# A nanobody against a Frisingicoccus response regulator

The target is a response regulator from Frisingicoccus sp., or possibly one domain of that protein.

Target sequence: MKILHLEDDVFKRKKIERILCSAGADHSVWVKNLEDGIICIEEAQNKSEPYDLIISDMYYPLKDGGRETEAGTMLLSILKDKGIDTPVIICSSARLRIPEAYECLWYSENSNWDRQLESLLRKIQEK

The binder is a nanobody (VHH) of 113 residues, with three binding loops, CDR1 to CDR3, on a supporting framework.

Starting design: QVQLQESGGGLVQPGGSLRLSCAASGTNIKDSFMGWYRQAPGKERELVASIMYNGAAAYAESVEGRFTISRDNVKNTLYLQMNSLKPEDTAMYYCRDADTDSWGQGTQVTVSS

Computed backbone of the complex, before any changes:
Amino acid sequence: MKILHLEDDVFKRKKIERILCSAGADHSVWVKNLEDGIICIEEAQNKSEPYDLIISDMYYPLKDGGRETEAGTMLLSILKDKGIDTPVIICSSARLRIPEAYECLWYSENSNWDRQLESLLRKIQEK
Amino acid sequence: QVQLQESGGGLVQPGGSLRLSCAASGTNIKDSFMGWYRQAPGKERELVASIMYNGAAAYAESVEGRFTISRDNVKNTLYLQMNSLKPEDTAMYYCRDADTDSWGQGTQVTVSS
């Protein structure tokens, strides 16, 4: 399973990476900003090797060195315009509902976001 | 220069409705990433709803199913329809153009219990 992860927090990235590894994801790419994420998505599409899943935070920079903004919604808008159907999981410390997302996970010590992510990975692999 | 002017706030009873308006000038909202944020006393400003030019939208879970973000591209106006209002919705509501990081001055919504 080929996974792209958009996340600017190194500790959160490492926690998610461990879950991906334990679930047998054999290829994951991490980027810290939206611009780099879009480049990765386009390159994968051009090579006919599209990502199977995108995991994104809600708030992170558009460009390297920029301030955090609502990049998760921008990502979903861009994918919609490009006709890219790759499932997107928004994993955020904010509790959100996003119609265009495949699923929203509440990243919190008080939630089972990690077990929920594992379950979603299995569902996406079966499709 | 982008200017955003909110209106439509006020005092309403629990279960009531309000429609907030944000008139924009100096930008075309049809091409913009627009949003509503709110700030209650003693709390941080939080996202309520946002909408991209192509209709991609996000909502705070606490308002999902009760609030609807929309816009009128002819009037260059952003809306927030607020139904089934609760005392917890009491806050100053702000319109934002995320592309220019522009904010309105806010409109107060008060839901009395």

The site on the target centres on a helical stretch bearing Thr73, Met74, Leu76, Ser77, Lys80 and Asp81. Around it lie loops carrying Met58, Tyr59, Arg67, Thr69, Glu70 and the run from Arg95 to Glu100. Numbering is sequential along each chain and follows no antibody scheme.

All structures and outcomes here are computed, not measured: each effect comes from comparing predicted interfaces. Every trial mutates the running best, initially the starting design, and is judged against it.

## CDR2 along the helix and its neighbouring loops

Trial 1. What does Ala58Gln, in CDR2, do to the design?

Result: The variant is far less likely to bind, by the model, and is dropped. The binder's Ala58 rests against target Ile98, whereas the glutamine variant has no reliable placement on the target. A longer, polar side chain probably fits poorly where a methyl group meets a hydrophobic neighbour.

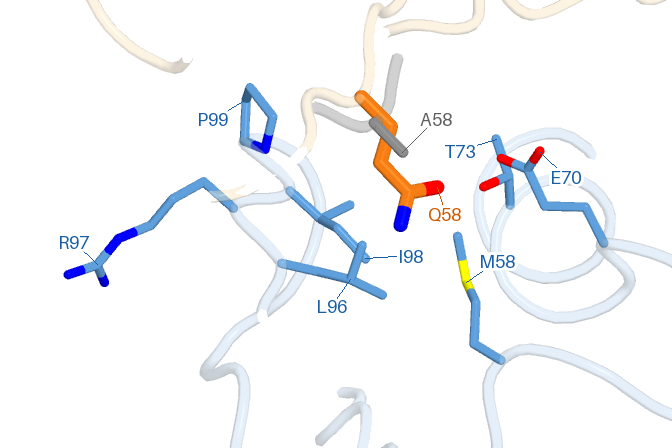
Ala58Gln laid onto the earlier design's pose near target Leu96, Arg97 and Ile98, with the old side chain gray, the new one orange and target residues blue. The close-ups each come from a single predicted structure, whose polar contacts are dashed; some don't hold up in repeat predictions, and the text doesn't count them.

Trial 2. How does the design respond to Tyr53Leu, also in CDR2?

Result: The mutation is predicted to be harmless, but offers no gain and is not kept. Tyrosine lies against target Asp81 and hydrogen-bonds to it, while leucine only grazes target Ser77. The binder's Phe33 trades target Glu70 for Ser77, and its Met52 moves from target Met74 and Ser77 to Leu76 and Glu100. This rearrangement may offset the lost bond.

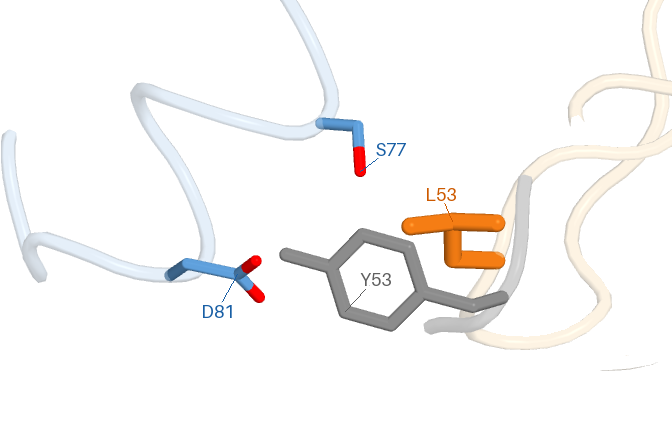
Tyr53Leu with target Ser77 and Asp81.

Trial 3. What follows from Ser50Gly, at the start of CDR2?

Result: It is predicted to be very harmful, so serine stays. The serine hydroxyl hydrogen-bonds to target Glu70. Glycine has no side chain to do this and also loosens the backbone, either of which could explain why no dependable complex emerges.

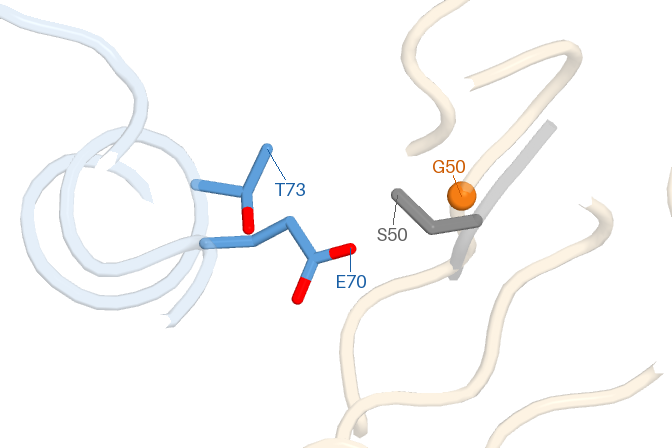
Ser50Gly with target Glu70 and Thr73.

Trial 4. And if the CDR2 mutation is Met52Ala?

Result: By the model, this design is much less likely to bind, and it is set aside. Methionine lies across target Met74 and Ser77. Alanine has far less reach, and the binder's position becomes uncertain, suggesting that the starting interface leans on this packing.

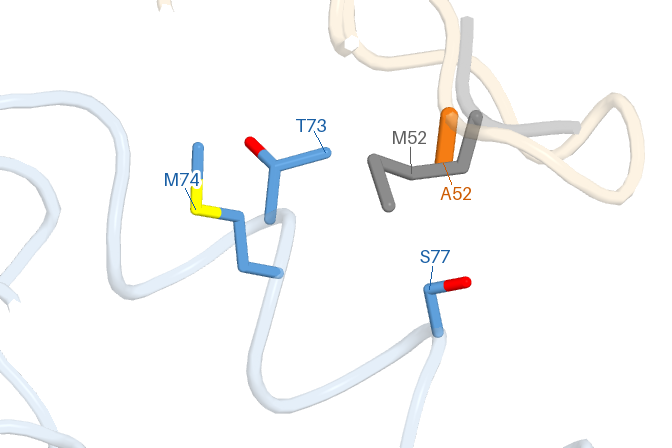
Met52Ala with target Thr73, Met74 and Ser77.

Trial 5. What happens with Asn54Tyr, at the tip of CDR2?

Result: The prediction is that it is strongly harmful, and asparagine is retained. Asn54 nestles against target Ser77 and hydrogen-bonds to that residue's backbone and side chain, as well as to target Asp81. Its own backbone bonds to target Lys80. The tyrosine variant cannot be placed with confidence, probably because a bulky ring cannot reproduce a compact amide's network.

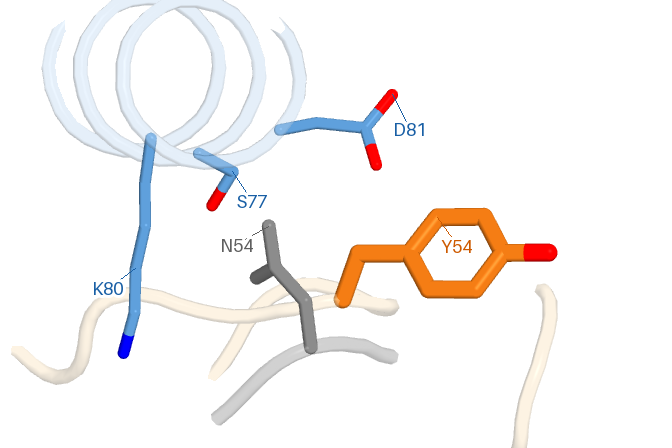
Asn54Tyr with target Ser77, Lys80 and Asp81.

Trial 6. How do two CDR2 mutations, Ala56Pro and Ala58Met, fare together?

Result: The pair leaves the design far less likely to bind, by the model, and neither is kept. The two alanines sit against target Ser77 and Ile98 respectively, and the variant has no trustworthy pose. Proline may distort the loop, or methionine may crowd position 58, as glutamine seems to. Their effects cannot be separated.

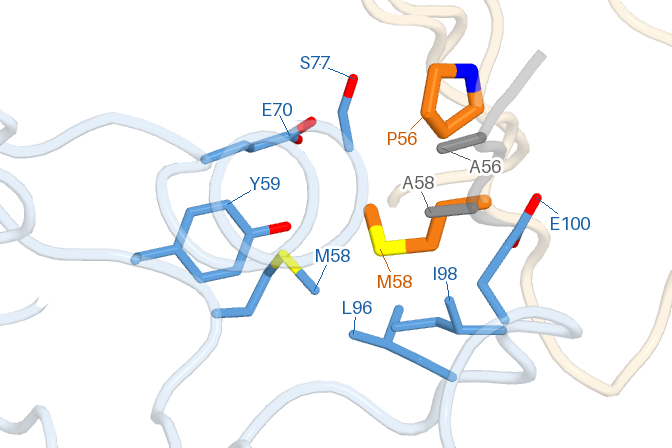
Ala56Pro and Ala58Met with target residues including Glu70, Ser77, Ile98 and Glu100.

## Around target Arg67 and Glu70

Trial 7. What is the effect of Asp101Gln, in CDR3?

Result: It is predicted to be very harmful and is discarded. Aspartate forms a salt bridge with target Arg67. Glutamine is polar but uncharged, and with it the model settles on no clear binding mode. The negative charge appears to matter in this design.

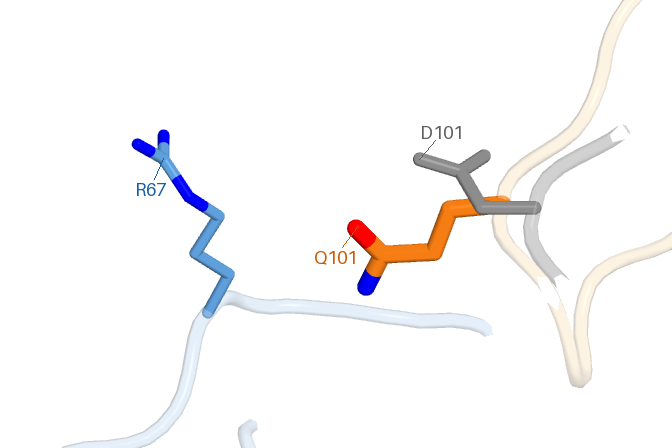
Asp101Gln with target Arg67.

Trial 8. What comes of pairing Ser50Phe in CDR2 with Arg96Tyr in CDR3?

Result: This variant is much less likely to bind, by the model, so both are left behind. Phenylalanine removes the hydroxyl that bonds to target Glu70, while tyrosine removes a positive charge close to the equally positive target Arg67. Any relief of repulsion fails to yield a reliable complex, and either ring could be responsible.

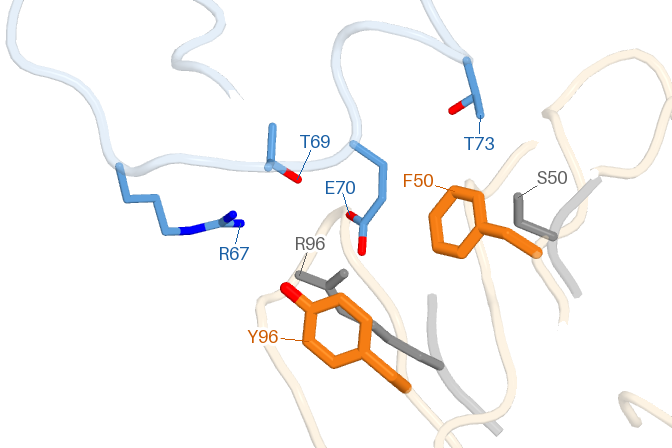
Ser50Phe and Arg96Tyr with target Arg67, Thr69, Glu70 and Thr73.

Trial 9. What about Ser50Trp on its own?

Result: It is predicted to be severely harmful, and the starting design remains the running best. Serine's bond to target Glu70 gives way to an uncertain pose. With both smaller and larger replacements faring badly, the likeliest reading is that this position needs a small hydrogen-bond donor.

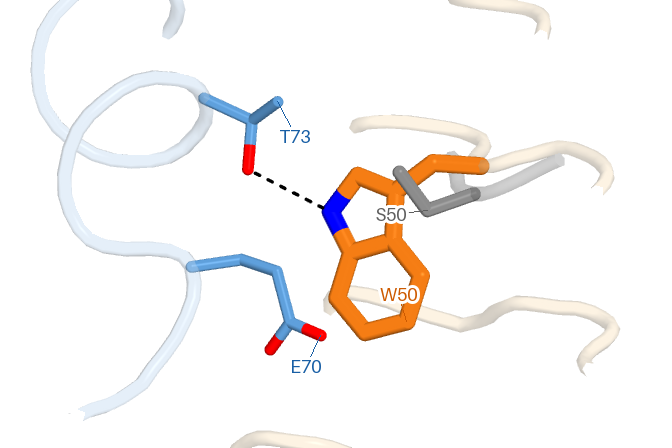
Ser50Trp with target Glu70 and Thr73.

## The CDR2 tip, beside target Lys80 and Asp81

Trial 10. How does Tyr53His compare with the running best?

Result: The mutation is predicted to be helpful and is carried forward. Histidine keeps the hydrogen bond to target Asp81 but no longer packs against it as tyrosine does. A smaller polar ring may suit this acidic spot. Since leucine matches tyrosine without any such bond, the bond alone does not explain the ranking.

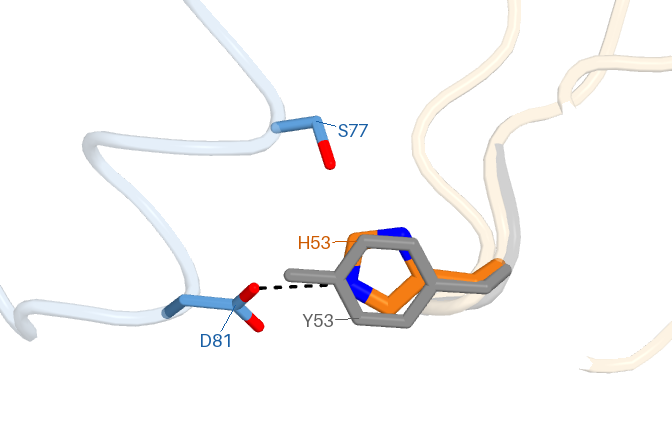
Tyr53His with target Ser77 and Asp81.

Trial 11. What does Gly55Asn do, two residues along?

Result: The design becomes more likely to bind, by the model, and Asn55 joins the running best. Both glycine and asparagine merely brush target Lys80, so local contacts do not explain the gain. Farther away, the binder's framework Glu64 gains a salt bridge with target Arg97, perhaps through a small shift in how the nanobody sits.

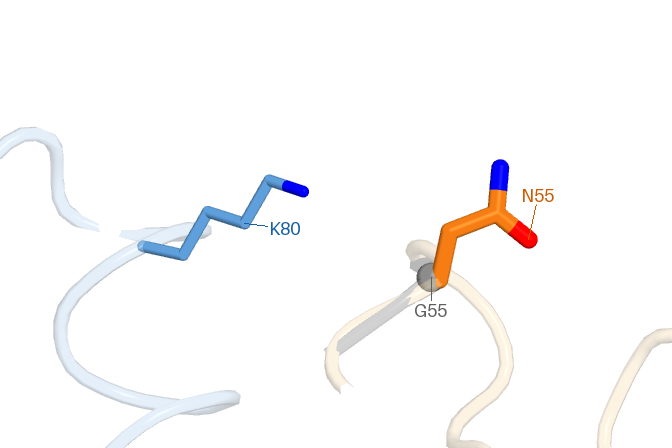
Gly55Asn with target Lys80.

## CDR1, CDR3 and the surface around target Glu70

Trial 12. What happens when Phe33Arg in CDR1 accompanies Ala57Leu in CDR2?

Result: Together they are predicted to be very harmful, and neither is adopted. Phenylalanine covers target Glu70, Thr73 and Met74; arginine keeps only Met74 and adds a hydrogen bond to target Thr69. Leucine presses on target Pro99, which alanine hardly reaches.

Elsewhere, the binder's Tyr37 bonds to target Glu70 and its Met52 meets target Thr73, but the salt bridge from binder Glu64 to target Arg97 disappears. A charged side chain may be unwelcome at position 33, though the leucine could equally be at fault.

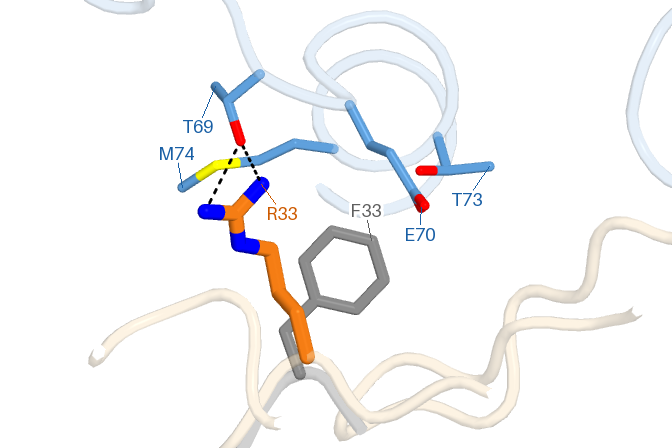
Phe33Arg with target Thr69, Glu70, Thr73 and Met74.

Trial 13. Where does Ala98Ile, in CDR3, leave the design?

Result: It is more likely to bind, by the model, and becomes the running best. Alanine makes no consistent contact, while isoleucine lightly touches target Arg67, Thr69 and Glu70. The branched side chain may fill a little space or steady CDR3, but such faint contacts are only a partial explanation.

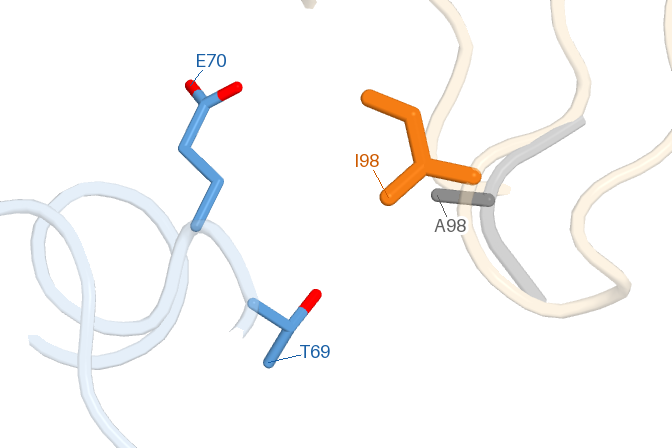
Ala98Ile with target Thr69 and Glu70.

Trial 14. What does the model make of Arg96Leu, also in CDR3?

Result: The mutation is predicted to be harmful, so arginine stays. The binder's Arg96 sits near the like charge of target Arg67, whereas leucine has no lasting contact with the target. The binder's Tyr37 even gains hydrogen bonds to target Tyr59 and Glu70, and its Ile98 packs against target Glu70. These contacts do not account for the decline; arginine may help shape its own loop.

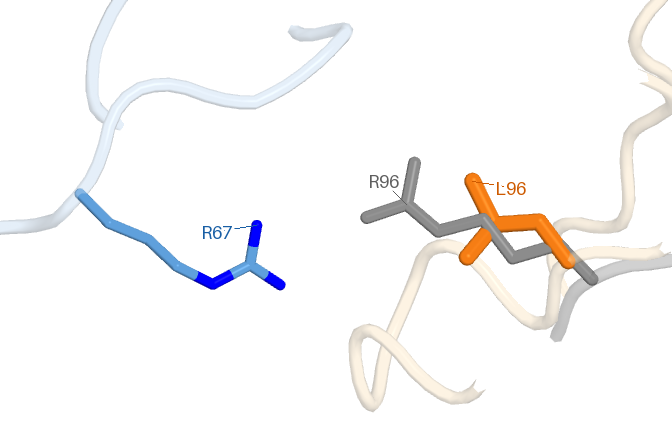
Arg96Leu with target Arg67.

## CDR1 and CDR2 on the helix face

Trial 15. How does the design fare with Phe33Leu in CDR1 and Ala56Val in CDR2?

Result: The combination is predicted to be helpful, and both mutations are carried forward. Leucine still meets target Glu70 and Met74, giving up phenylalanine's contact with Thr73. Valine extends alanine's contact with target Ser77 to Leu76, Lys80 and Glu100, plausibly filling a shallow hollow.

The binder's Ile98 now packs against target Glu70 and makes a backbone hydrogen bond to target Arg67. Meanwhile, binder Met52 loses target Met74, and binder Glu61 loses target Leu96. Neither mutation is tested alone, so the credit belongs to the pair.

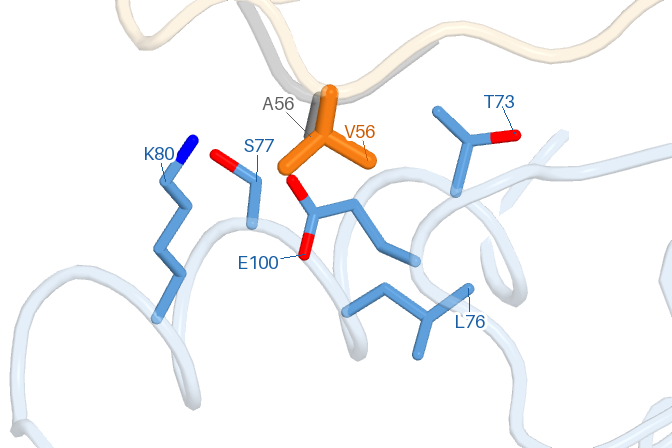
Ala56Val with target Thr73, Leu76, Ser77, Lys80 and Glu100.

Trial 16. What follows from Val56Arg at that same CDR2 position?

Result: By the model, the variant is far less likely to bind, and valine is retained. Valine fits among target Leu76, Ser77, Lys80 and Glu100, but the arginine variant has no convincing placement. Although Glu100 offers an opposite charge, arginine is probably too long here and may be repelled by Lys80.

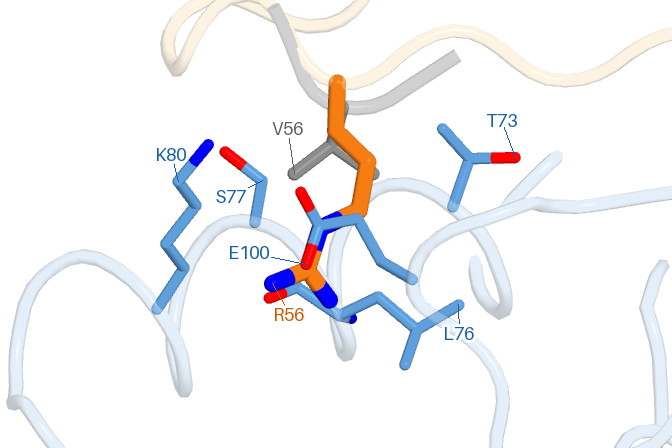
Val56Arg laid onto the earlier design's pose near target Leu76, Ser77, Lys80 and Glu100.

Trial 17. What if Leu33Phe in CDR1 comes with Ala57Met in CDR2?

Result: The pair is predicted to be harmless, with no advantage, so the running best is unchanged. Phenylalanine adds target Thr73 to leucine's contacts with Glu70 and Met74. Methionine, like alanine, only skims target Arg97, Ile98 and Pro99. The binder's Met52 regains target Met74, while its Ile98 loses its packing on target Glu70. Position 33 seems to accept either hydrophobic residue.

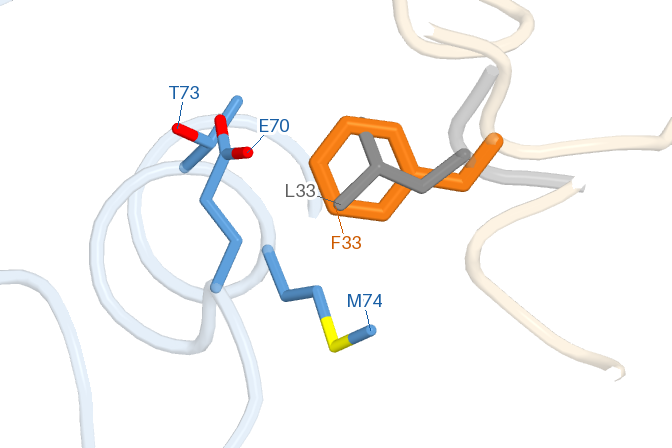
Leu33Phe with target Glu70, Thr73 and Met74.

Trial 18. What does Met52Ala, the CDR2 mutation from trial 4, do in the present running best?

Result: Here the design is about as likely to bind as before, by the model, and methionine stays. Met52 now packs only against target Ser77, which alanine scarcely touches, and the binder's Asp101 gains contact with target Arg67. The contrast with trial 4 suggests that the intervening mutations have spread the load, so a residue's importance depends on its surroundings.

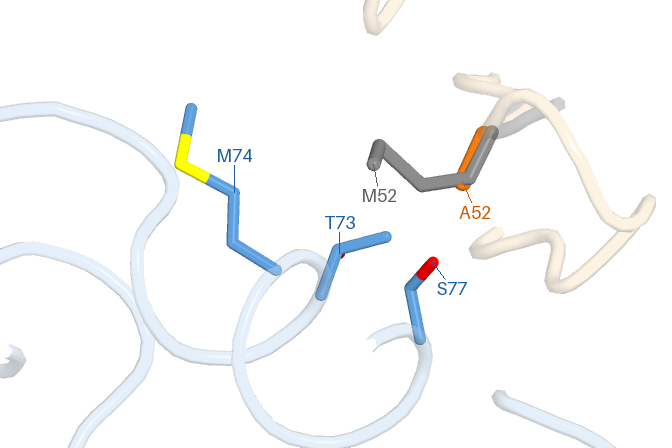
Met52Ala with target Thr73, Met74 and Ser77.

## The whole interface

The overall best is the design from trial 15, carrying Phe33Leu, Tyr53His, Gly55Asn, Ala56Val and Ala98Ile. By the model, it is far more likely to bind than the starting design, and its interface is predicted with confidence.

Final design: QVQLQESGGGLVQPGGSLRLSCAASGTNIKDSLMGWYRQAPGKERELVASIMHNNVAAYAESVEGRFTISRDNVKNTLYLQMNSLKPEDTAMYYCRDIDTDSWGQGTQVTVSS

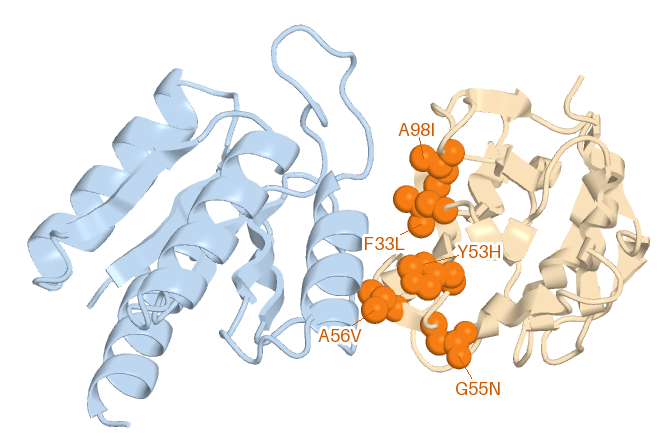
The whole final complex, with the target pale blue, the binder pale orange and the side chains that differ from the start as orange spheres.

## What this target wants from a binder

The predictions favor compact polar side chains in CDR2: Ser50 for target Glu70, His53 for target Asp81, and Asn54 for target Ser77, Lys80 and Asp81. Asn55 is also favored, apparently for an indirect effect.

Among these, they favor modest hydrophobic packing: leucine or phenylalanine at binder position 33 over target Met74, valine at 56 beside target Leu76, and alanine at 58 against target Ile98. The binder's own Ile98 suits the loop bearing target Arg67 and Glu70. Binder Met52 matters early on but appears dispensable in the final design.

On the flank, the binder's Glu61 forms salt bridges with target Arg95 and Arg97, its Glu64 pairs with Arg97, and its Tyr59 bonds to Arg97 backbone to backbone. None of these three is tested by mutation. In CDR3, the predictions favor keeping Arg96 despite the nearby like charge. They also favor Asp101, although its salt bridge to target Arg67 is not among the final design's contacts.

They argue against glycine or aromatic rings at binder position 50, tyrosine at 54, arginine at 56, long side chains at 58 and, less certainly, arginine at 33.